# Side-chain changes in a nanobody against a C-type lysozyme inhibitor domain-containing protein

The target was a C-type lysozyme inhibitor domain-containing protein.

Target sequence: MNQVTAFGIAALCSASAAATDLTIHLKGNEPVKRMTVQFQCDAQATAMGLPSGVFAVEYLNGAGNHLAVVPVKENSMIFVTVPSGSGAKYASAQYTWWDAGSRGTTFASDFPGLKGSSSCHRVK

Starting nanobody, numbered sequentially along the chain: QLQLVESGGGLVQAGGSMRLSCAASGTITNYQMGWHRQAPGKQRELVAKIFSGGAYYDDSVKGRFTISRDNTKNTVYLQMNSLKVEDTAVYYCAAQDLFDLDYVYWGQGTQVTVSS

Predicted structure:
Amino acid sequence: MNQVTAFGIAALCSASAAATDLTIHLKGNEPVKRMTVQFQCDAQATAMGLPSGVFAVEYLNGAGNHLAVVPVKENSMIFVTVPSGSGAKYASAQYTWWDAGSRGTTFASDFPGLKGSSSCHRVK
Amino acid sequence: QLQLVESGGGLVQAGGSMRLSCAASGTITNYQMGWHRQAPGKQRELVAKIFSGGAYYDDSVKGRFTISRDNTKNTVYLQMNSLKVEDTAVYYCAAQDLFDLDYVYWGQGTQVTVSS
């Protein structure tokens, strides 16, 4: 918290700090469809910045784009599909979200000083 | 639900070229489309997979095969160049559902035979 009795204001980090909408106009006529899937992960994932309880990942697919929105630390990070031999693999910076459905999901980091991987599963 | 029909296979001489087509019964934009192949006595293996703006290729086909798609025709293609006898296999079109990752839709396959 801010110090010096000037407080009462700085509880929020930014103007409209709770959310910022992202609007993207994509070429084509097909709608982008959204699906939300709930996950729970092991303790390694929490140490890497994922929520400790059940959390939602939003998948967006359409108009030539395939995204996953994953809560990492303080951010809703946008992950984009990358090549994989199985399942659906997504990346954002040095993080990887690899969802193989019922076979499990892996969250991984290749950041220096935070390399690792963890197991997640879908919550019914 | 989604039905996939491959075509374009056949007999070709080593060093030759061939293009496979996969016609889908509906819109393919919600699927990861790909090609797999199965040679006699071998397990089915991924050959190529197409993503938004990019593609994955097995090392054995890089530089020789190109996957592409035409969303207006709901069709995926595999251009195969510099064919080798070891490319002989049944080639299958596959659609990975991005909203249900436990389901892959498969075509019936098309035979590719490369003669020496």
């Amino acid at each position: 918290m801010n110090q010096v009795t000037a407080f009462g204001i700085a509880a929020l980090c930014s103007a409209s700090a709770a959310a910022t909408d992202l609007t993207i106009h994509l070429k084509g006529n097909e709608p982008v469809k959204r699906m939300t899937v709930q996950f729970q992960c092991d303790a390694q994932a929490t140490a890497m910045g994922l929520p400790s309880g059940v959390f939602a990942v939003e998948y967006l697919n359409g108009a030539g784009n395939h995204l996953a929105v994953v809560p990492v630390k303080e951010n809703s990070m946008i992950f984009v599909t990358v090549p994989s031999g199985s399942g659906a693999k997504y990346a954002s910076a040095q993080y990887t979200w690899w969802d193989a459905g019922s076979r499990g999901t892996t969250f991984a980091s290749d950041f220096p000083g935070l390399k690792g991987s963890s197991s997640c599963h879908r919550v019914k | 639900q989604l039905q996939l029909v491959e075509s374009g296979g056949g007999l070709v001489q080593a060093g030759g070229s061939m293009r496979l087509s996969c016609a889908a019964s509906g819109t393919i934009t919600n699927y990861q489309m790909g090609w797999h192949r199965q040679a006699p006595g071998k397990q089915r293996e991924l050959v190529a997979k197409i993503f938004s703006g990019g593609a994955y290729y097995d090392d054995s086909v890089k530089g020789r095969f190109t996957i592409s798609r035409d969303n207006t025709k709901n069709t995926v293609y595999l251009q195969m160049n510099s064919l080798k006898v070891e490319d002989t296999a049944v080639y299958y079109c596959a659609a990975q559902d991005l909203f249900d990752l436990d389901y892959v839709y498969w075509g019936q396959g098309t035979q590719v035979t490369v003669s020496s």

All structures and binding outcomes here were predicted by computer, and none was measured.

## F51H+L101K

Due to F51H+L101K, the predicted interaction was severely undermined, and the starting design remained the reference. Binder F51 in CDR2 had rested on target V82 and P83, and binder L101 in CDR3 on target A88 and D99. The mutant could not be placed reliably on the target. Both changes made a hydrophobic contact residue more polar, but their effects could not be separated.

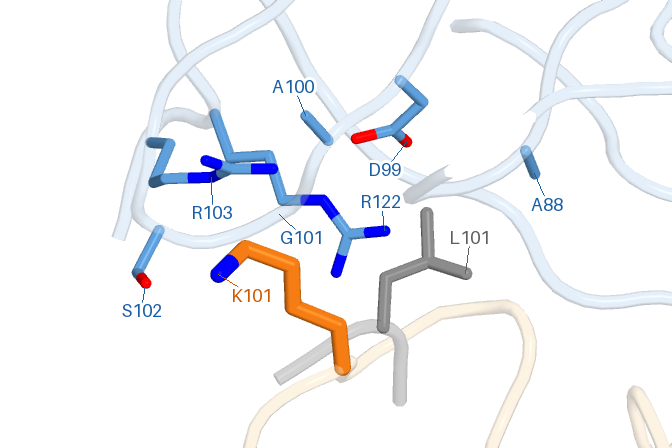
L101K near target A88, D99 and G101, with the old side chain gray, the new one orange and target residues blue. In every panel, a dashed line is a polar contact in that particular model; the text goes by what most predictions agree on, which may be fewer bonds.

## L98M

For the L98M mutant, the predicted binding affinity improved, making it the new reference. In CDR3, the leucine had packed against target N61 and H66. Methionine kept those contacts and added a hydrogen bond from its backbone to target N61. Its flexible, unbranched side chain may have let the loop settle more comfortably.

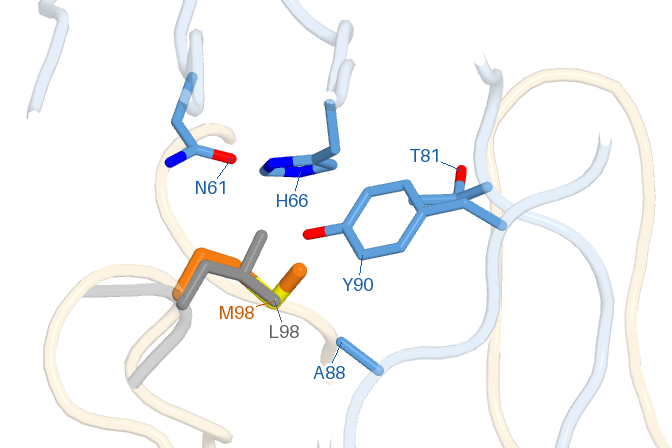
L98M beside target N61, H66, A88 and Y90.

## F99V+D102Y

Introduced into the binder's CDR3, F99V+D102Y gave a modelled affinity that was badly compromised, and the pair was dropped. Binder F99 had covered target K33, R34, M35 and N61, while binder D102 had touched target G101 and hydrogen-bonded to target S102. No dependable binding arrangement emerged, and either change could have been responsible.

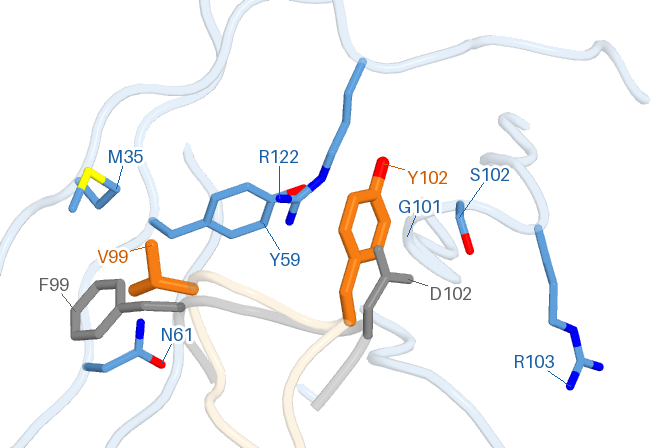
F99V+D102Y with target M35, N61, G101 and S102.

## F51L

The F51L mutant was predicted to bind more strongly and became the reference. Where phenylalanine had lain against target V82 and P83, leucine met target H66 and T81. Elsewhere, binder Q32 gained a hydrogen bond to the backbone of target G87, and binder K49 and S52 packed against target G85 and G64, respectively, although binder M98 lost its packing against target H66. The smaller side chain perhaps allowed CDR2 to sit closer.

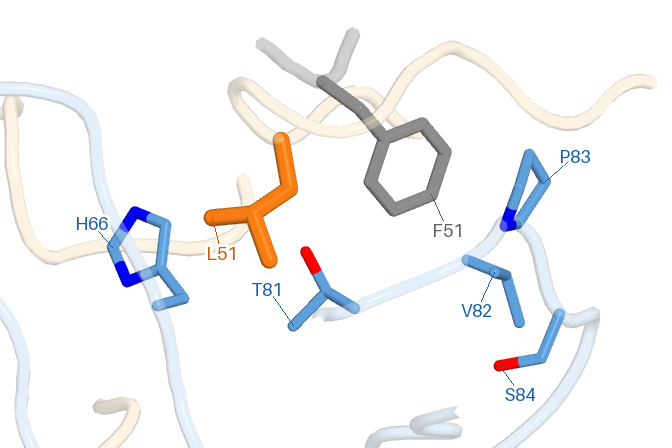
F51L among target H66, T81, V82 and P83.

## F99G

F99G improved the computed affinity for the target and was carried forward. The phenylalanine's broad contact with target K33, R34, M35 and N61 shrank to a light touch on target M35, and binder K49 stopped packing against target G85. These losses did not explain the gain. The ring may have been awkward to accommodate, so that its contacts came at a cost.

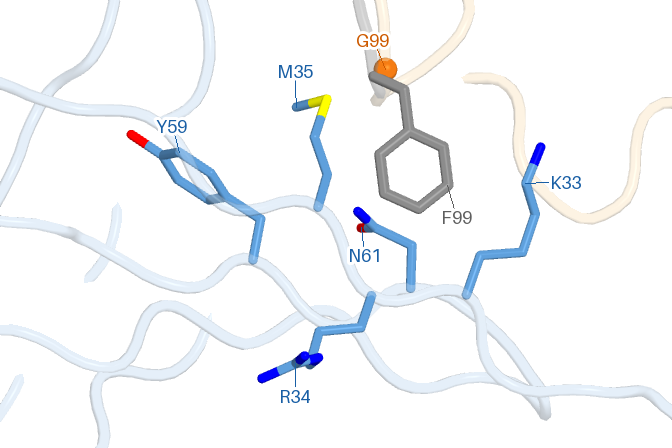
F99G facing target K33, R34, M35 and N61.

## D97Y

For the D97Y mutant, predicted affinity relative to the reference stayed about level, and the change was not kept. This CDR3 aspartate had made no lasting contact with the target. Tyrosine only grazed target K33, while binder N30 gained packing against target N61. The position seemed too peripheral for the loss of charge or the extra bulk to matter much.

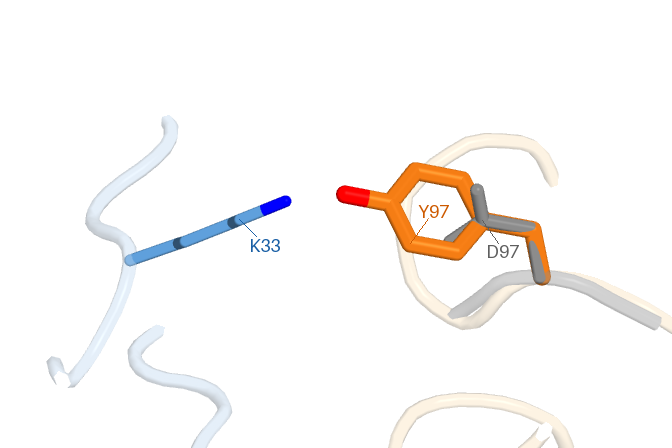
D97Y next to target K33.

## Y56N

Due to Y56N, the modelled interaction was greatly weakened, so tyrosine stayed. In CDR2, its ring had lain along target S84 and G85, whereas asparagine reached only S84. Binder K49 also lost its hydrogen bonds to the backbone of target S84 and G87, and a new backbone hydrogen bond from binder T29 to target H66 did not compensate. The ring probably helped hold this target loop where the lysine could reach it.

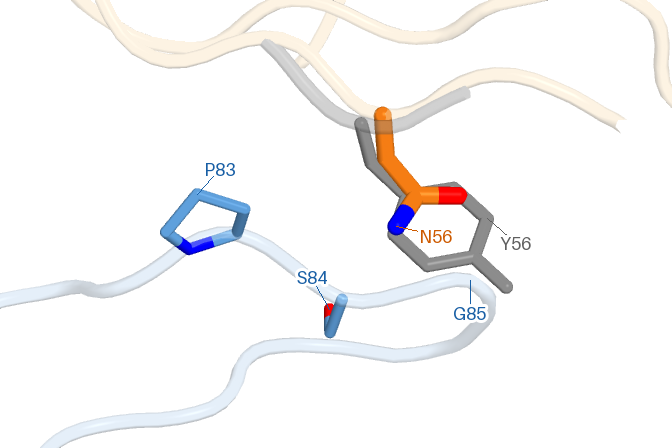
Y56N against target P83, S84 and G85.

## N30D

For the N30D mutant, the expected binding affinity declined, and the reference stood. The CDR1 asparagine had lightly brushed target N61, G62 and H66, and aspartate packed against G62. That contact alone did not account for the decline. Because the side chains are similar in shape, the new negative charge was a plausible cause, particularly with target E30 nearby.

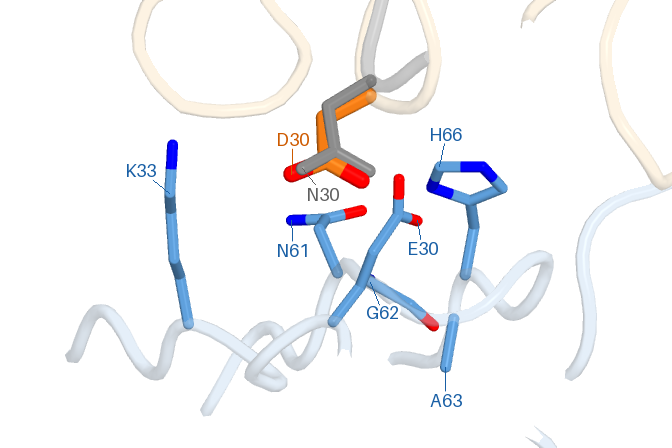
Binder N30D near target E30, N61, G62 and H66.

## D102Y

Introduced into the binder on its own, D102Y gave a sharply reduced predicted affinity and was discarded. Aspartate had packed against target G101 and S102 and hydrogen-bonded to the serine's backbone and side chain. With tyrosine, the complex had no reliable geometry. A bulky ring apparently could not replace a compact hydrogen-bond acceptor. This change might have sufficed to explain F99V+D102Y, leaving the effect of F99V unknown.

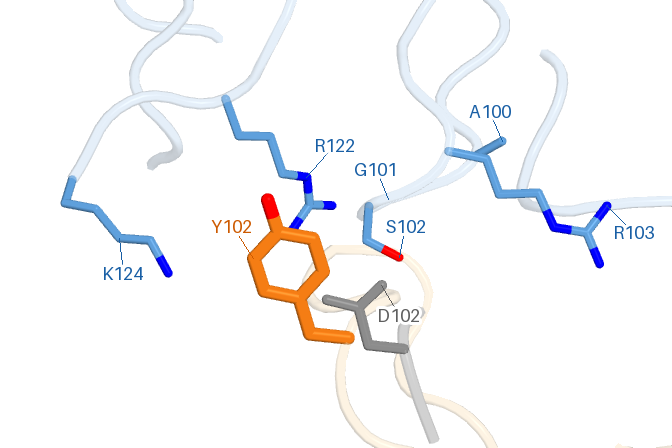
Binder D102Y beside target G101, S102 and R103.

## M98V

The M98V mutant was predicted to bind less strongly, so methionine was retained. In the reference, binder M98 lightly touched target N61, H66, A88 and Y90, while valine packed against N61 alone. Since methionine had also outperformed leucine, this site seemed to favor a long, flexible side chain over a shorter, branched one.

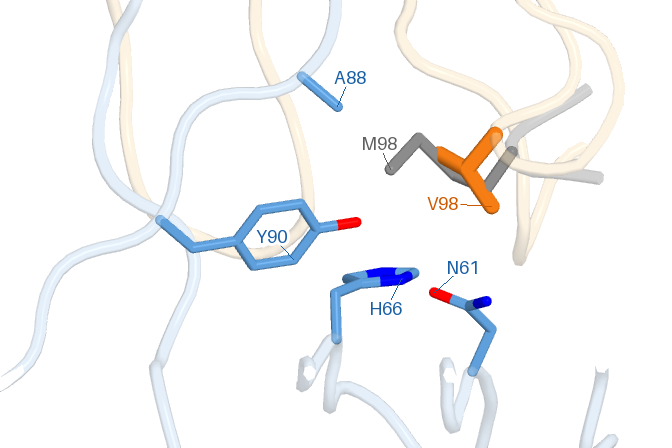
M98V among target N61, H66, A88 and Y90.

## D97Y+G99M

Together, D97Y+G99M improved the predicted affinity for the target, and both changes entered the reference. Binder Y97 again just skimmed target K33, but binder M99 packed against target K33 and M35, where glycine had hardly reached M35. Binder N30 and M98 also gained packing against target N61 and H66, respectively.

D97Y alone had made little difference to the same reference, so G99M probably supplied the gain, though cooperation remained possible. Methionine may have filled the space without the rigidity of the original phenylalanine.

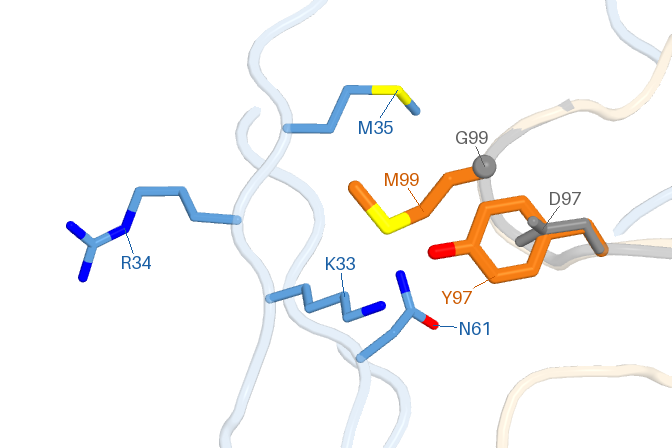
D97Y+G99M with target K33, R34, M35 and N61.

## K49A

For the K49A mutant, computed affinity relative to the reference fell steeply, and lysine was kept. From CDR2, it had hydrogen-bonded to the backbone of target S84 and G87. Alanine made only faint contact with target S84 and G85, and new contacts from binder Q96 and M99 did not make up the loss. Glycine-rich loops often expose backbone carbonyls, which likely suited lysine's long reach and charged amino group.

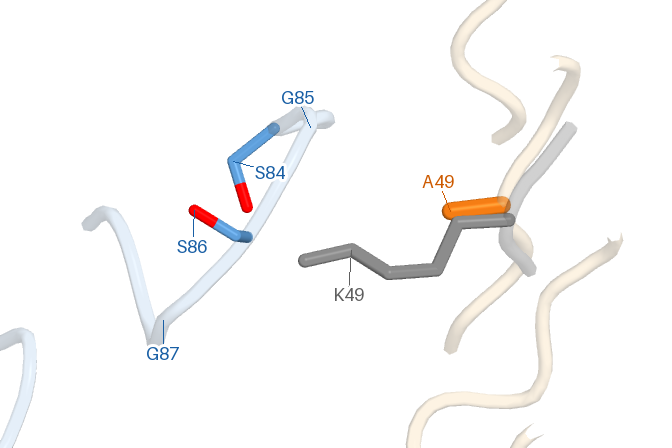
K49A beside target S84, G85, S86 and G87.

## L51Q

Due to L51Q, the predicted interaction was undermined, and leucine stayed. Glutamine kept the packing against target T81 and added hydrogen bonds to that residue and the backbone of target V82, but gave up leucine's contact with target H66. A polar group must shed water to enter an interface, and the new hydrogen bonds may not have repaid that cost.

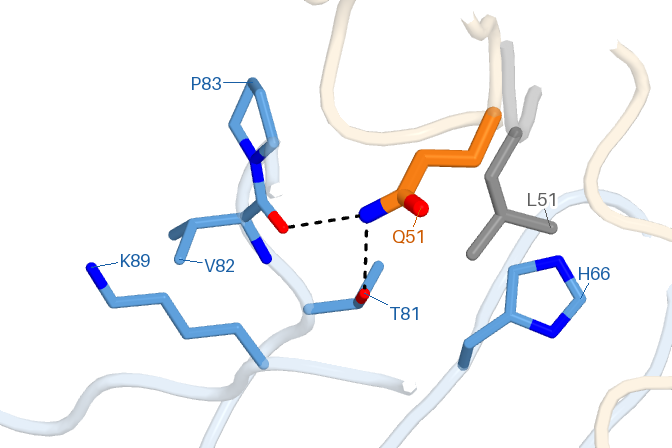
L51Q near target H66, T81 and V82.

## K49P+L101I

For the K49P+L101I mutant, the modelled binding affinity declined sharply, and neither change was adopted. Proline packed against target P83 and S84 but could not donate lysine's hydrogen bonds. Isoleucine preserved the contacts with target A88 and D99 and extended to target A100 and G101. Contacts also shifted at binder N30, Q32 and Y56. Given K49A, losing the lysine was a likely cause, but the contribution of L101I was not isolated.

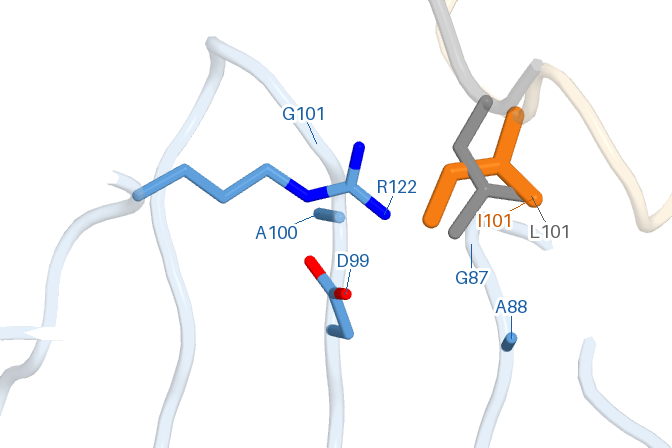
Binder L101I with target A88, D99, A100 and G101.

## L101N

Introduced into the binder, L101N left the expected affinity severely compromised and was set aside. Leucine had nestled against target A88 and D99, and with asparagine no trustworthy placement was found. The side chains are similar in size, so the result pointed to a need for hydrophobic character. That reading also fit the earlier mutant containing L101K.

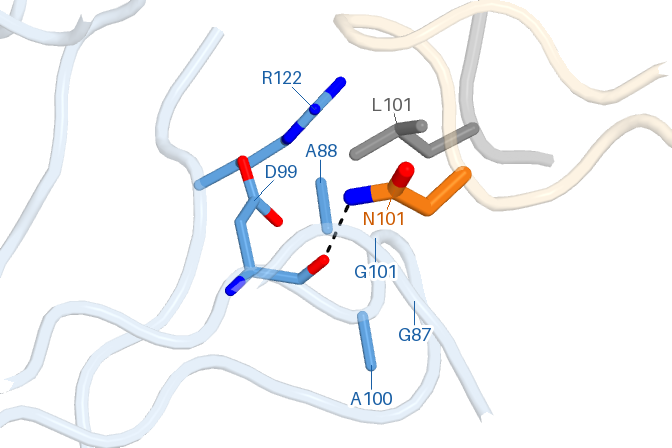
Binder L101N near target G87, A88 and D99.

## L51Y

The L51Y mutant was predicted to bind far less strongly, leaving the reference unchanged. Tyrosine packed against target T81 and V82 and hydrogen-bonded to the V82 backbone, but lacked leucine's contact with target H66. Phenylalanine had also ranked below leucine, suggesting that rings fitted poorly here. As with glutamine, an added hydrogen bond did not bring a better result.

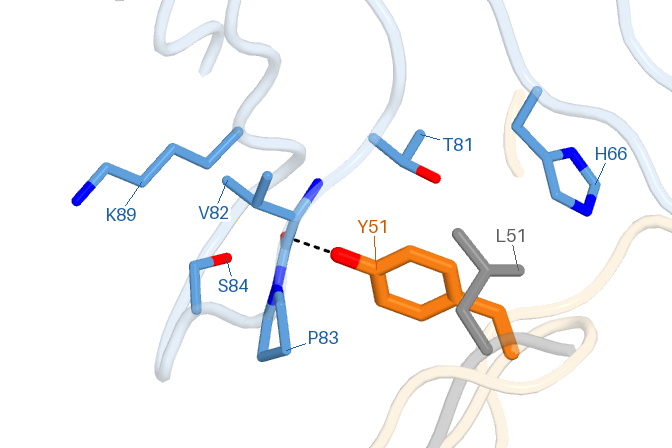
L51Y among target H66, T81, V82 and P83.

## T29H

T29H left the predicted affinity for the target essentially as it was, and threonine remained. In CDR1, it had hydrogen-bonded to target E30, whereas histidine packed against the same residue. Either that hydrogen bond contributed little, as is common near solvent, or the new packing roughly replaced it.

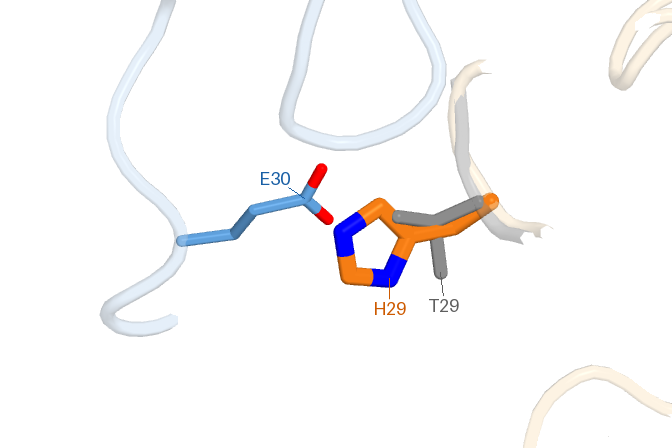
T29H next to target E30.

## D102H

For the D102H mutant, modelled affinity fell far below that of the reference, so aspartate was kept. Histidine found no stable contact, giving up the packing against target G101 and S102 and the hydrogen bonds to S102. New packing between binder M99 and target N61 did not offset this. Along with D102Y, the result suggested that this spot favored a small, negatively charged acceptor.

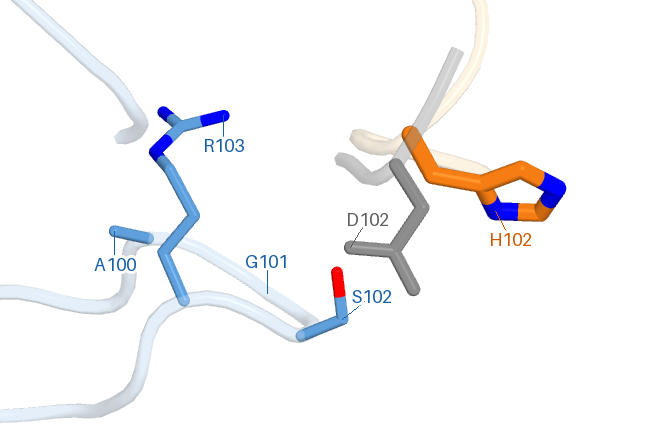
Binder D102H beside target G101, S102 and R103.

## N30T

Due to N30T, the computed interaction was weakened, and the change was rejected. In this reference, binder N30 packed against target N61 and hydrogen-bonded to the backbone of target G62. Threonine merely brushed target N61 and H66. Binder K49, M98 and M99 gained some packing, although M98 lost its hold on target H66. As aspartate had also fared worse, asparagine's neutral, hydrogen-donating amide seemed the better match.

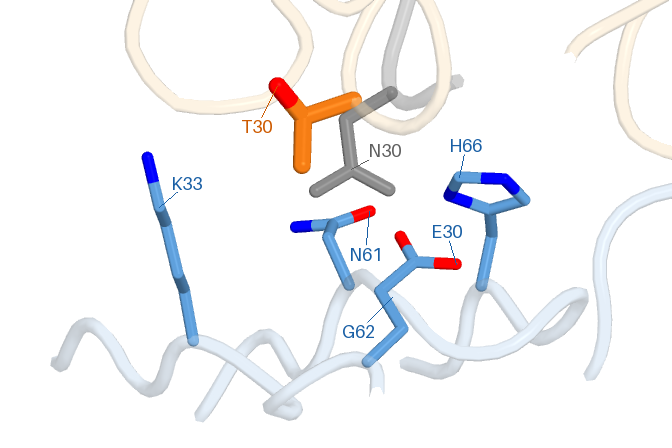
N30T near target N61, G62 and H66.

## The final design

The best design overall was the reference established by D97Y+G99M. It differed from the start by F51L+D97Y+L98M+F99M and was predicted to bind far better, with a confidently modelled interface.

Final sequence: QLQLVESGGGLVQAGGSMRLSCAASGTITNYQMGWHRQAPGKQRELVAKILSGGAYYDDSVKGRFTISRDNTKNTVYLQMNSLKVEDTAVYYCAAQYMMDLDYVYWGQGTQVTVSS

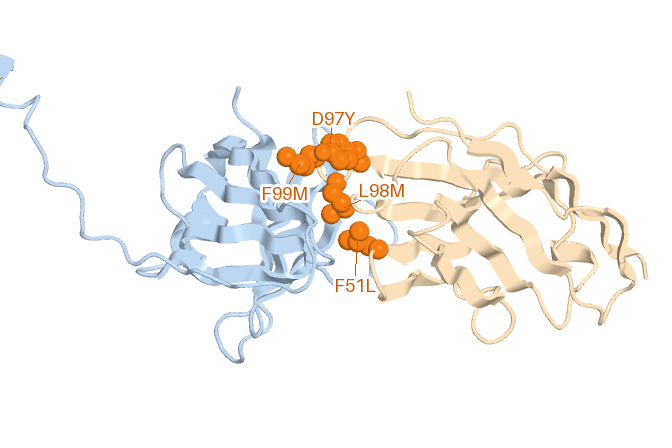
The whole final complex, with the target pale blue, the binder pale orange and the side chains that differ from the start as orange spheres.

## What this target wants from a binder

The predictions favored a binder anchored by K49, Y56, L101 and D102, where single changes were very costly. The target loop from P83 to G87 was best served by a lysine at binder position 49 to hydrogen-bond to its backbone and a tyrosine at 56 to lie along it. Target A88 and D99 favored a hydrophobic leucine at binder position 101, and target S102 a compact aspartate at binder position 102.

Around those anchors, the predicted gains came with nonpolar, non-aromatic side chains: binder L51 against target H66 and T81, binder M98 against target H66, and binder M99 against target K33 and M35. Asparagine was preferred at binder position 30, while positions 29 and 97 tolerated the alternatives tried.

In the binder, the predictions argued against rings at 51, 99 and 102, polar replacements at 51 and 101, and shorter side chains at 49, 56 and 98. They favored preserving the existing hydrogen bonds to the target's backbone and refining the fit nearby, since extra contacts alone did not reliably improve a design.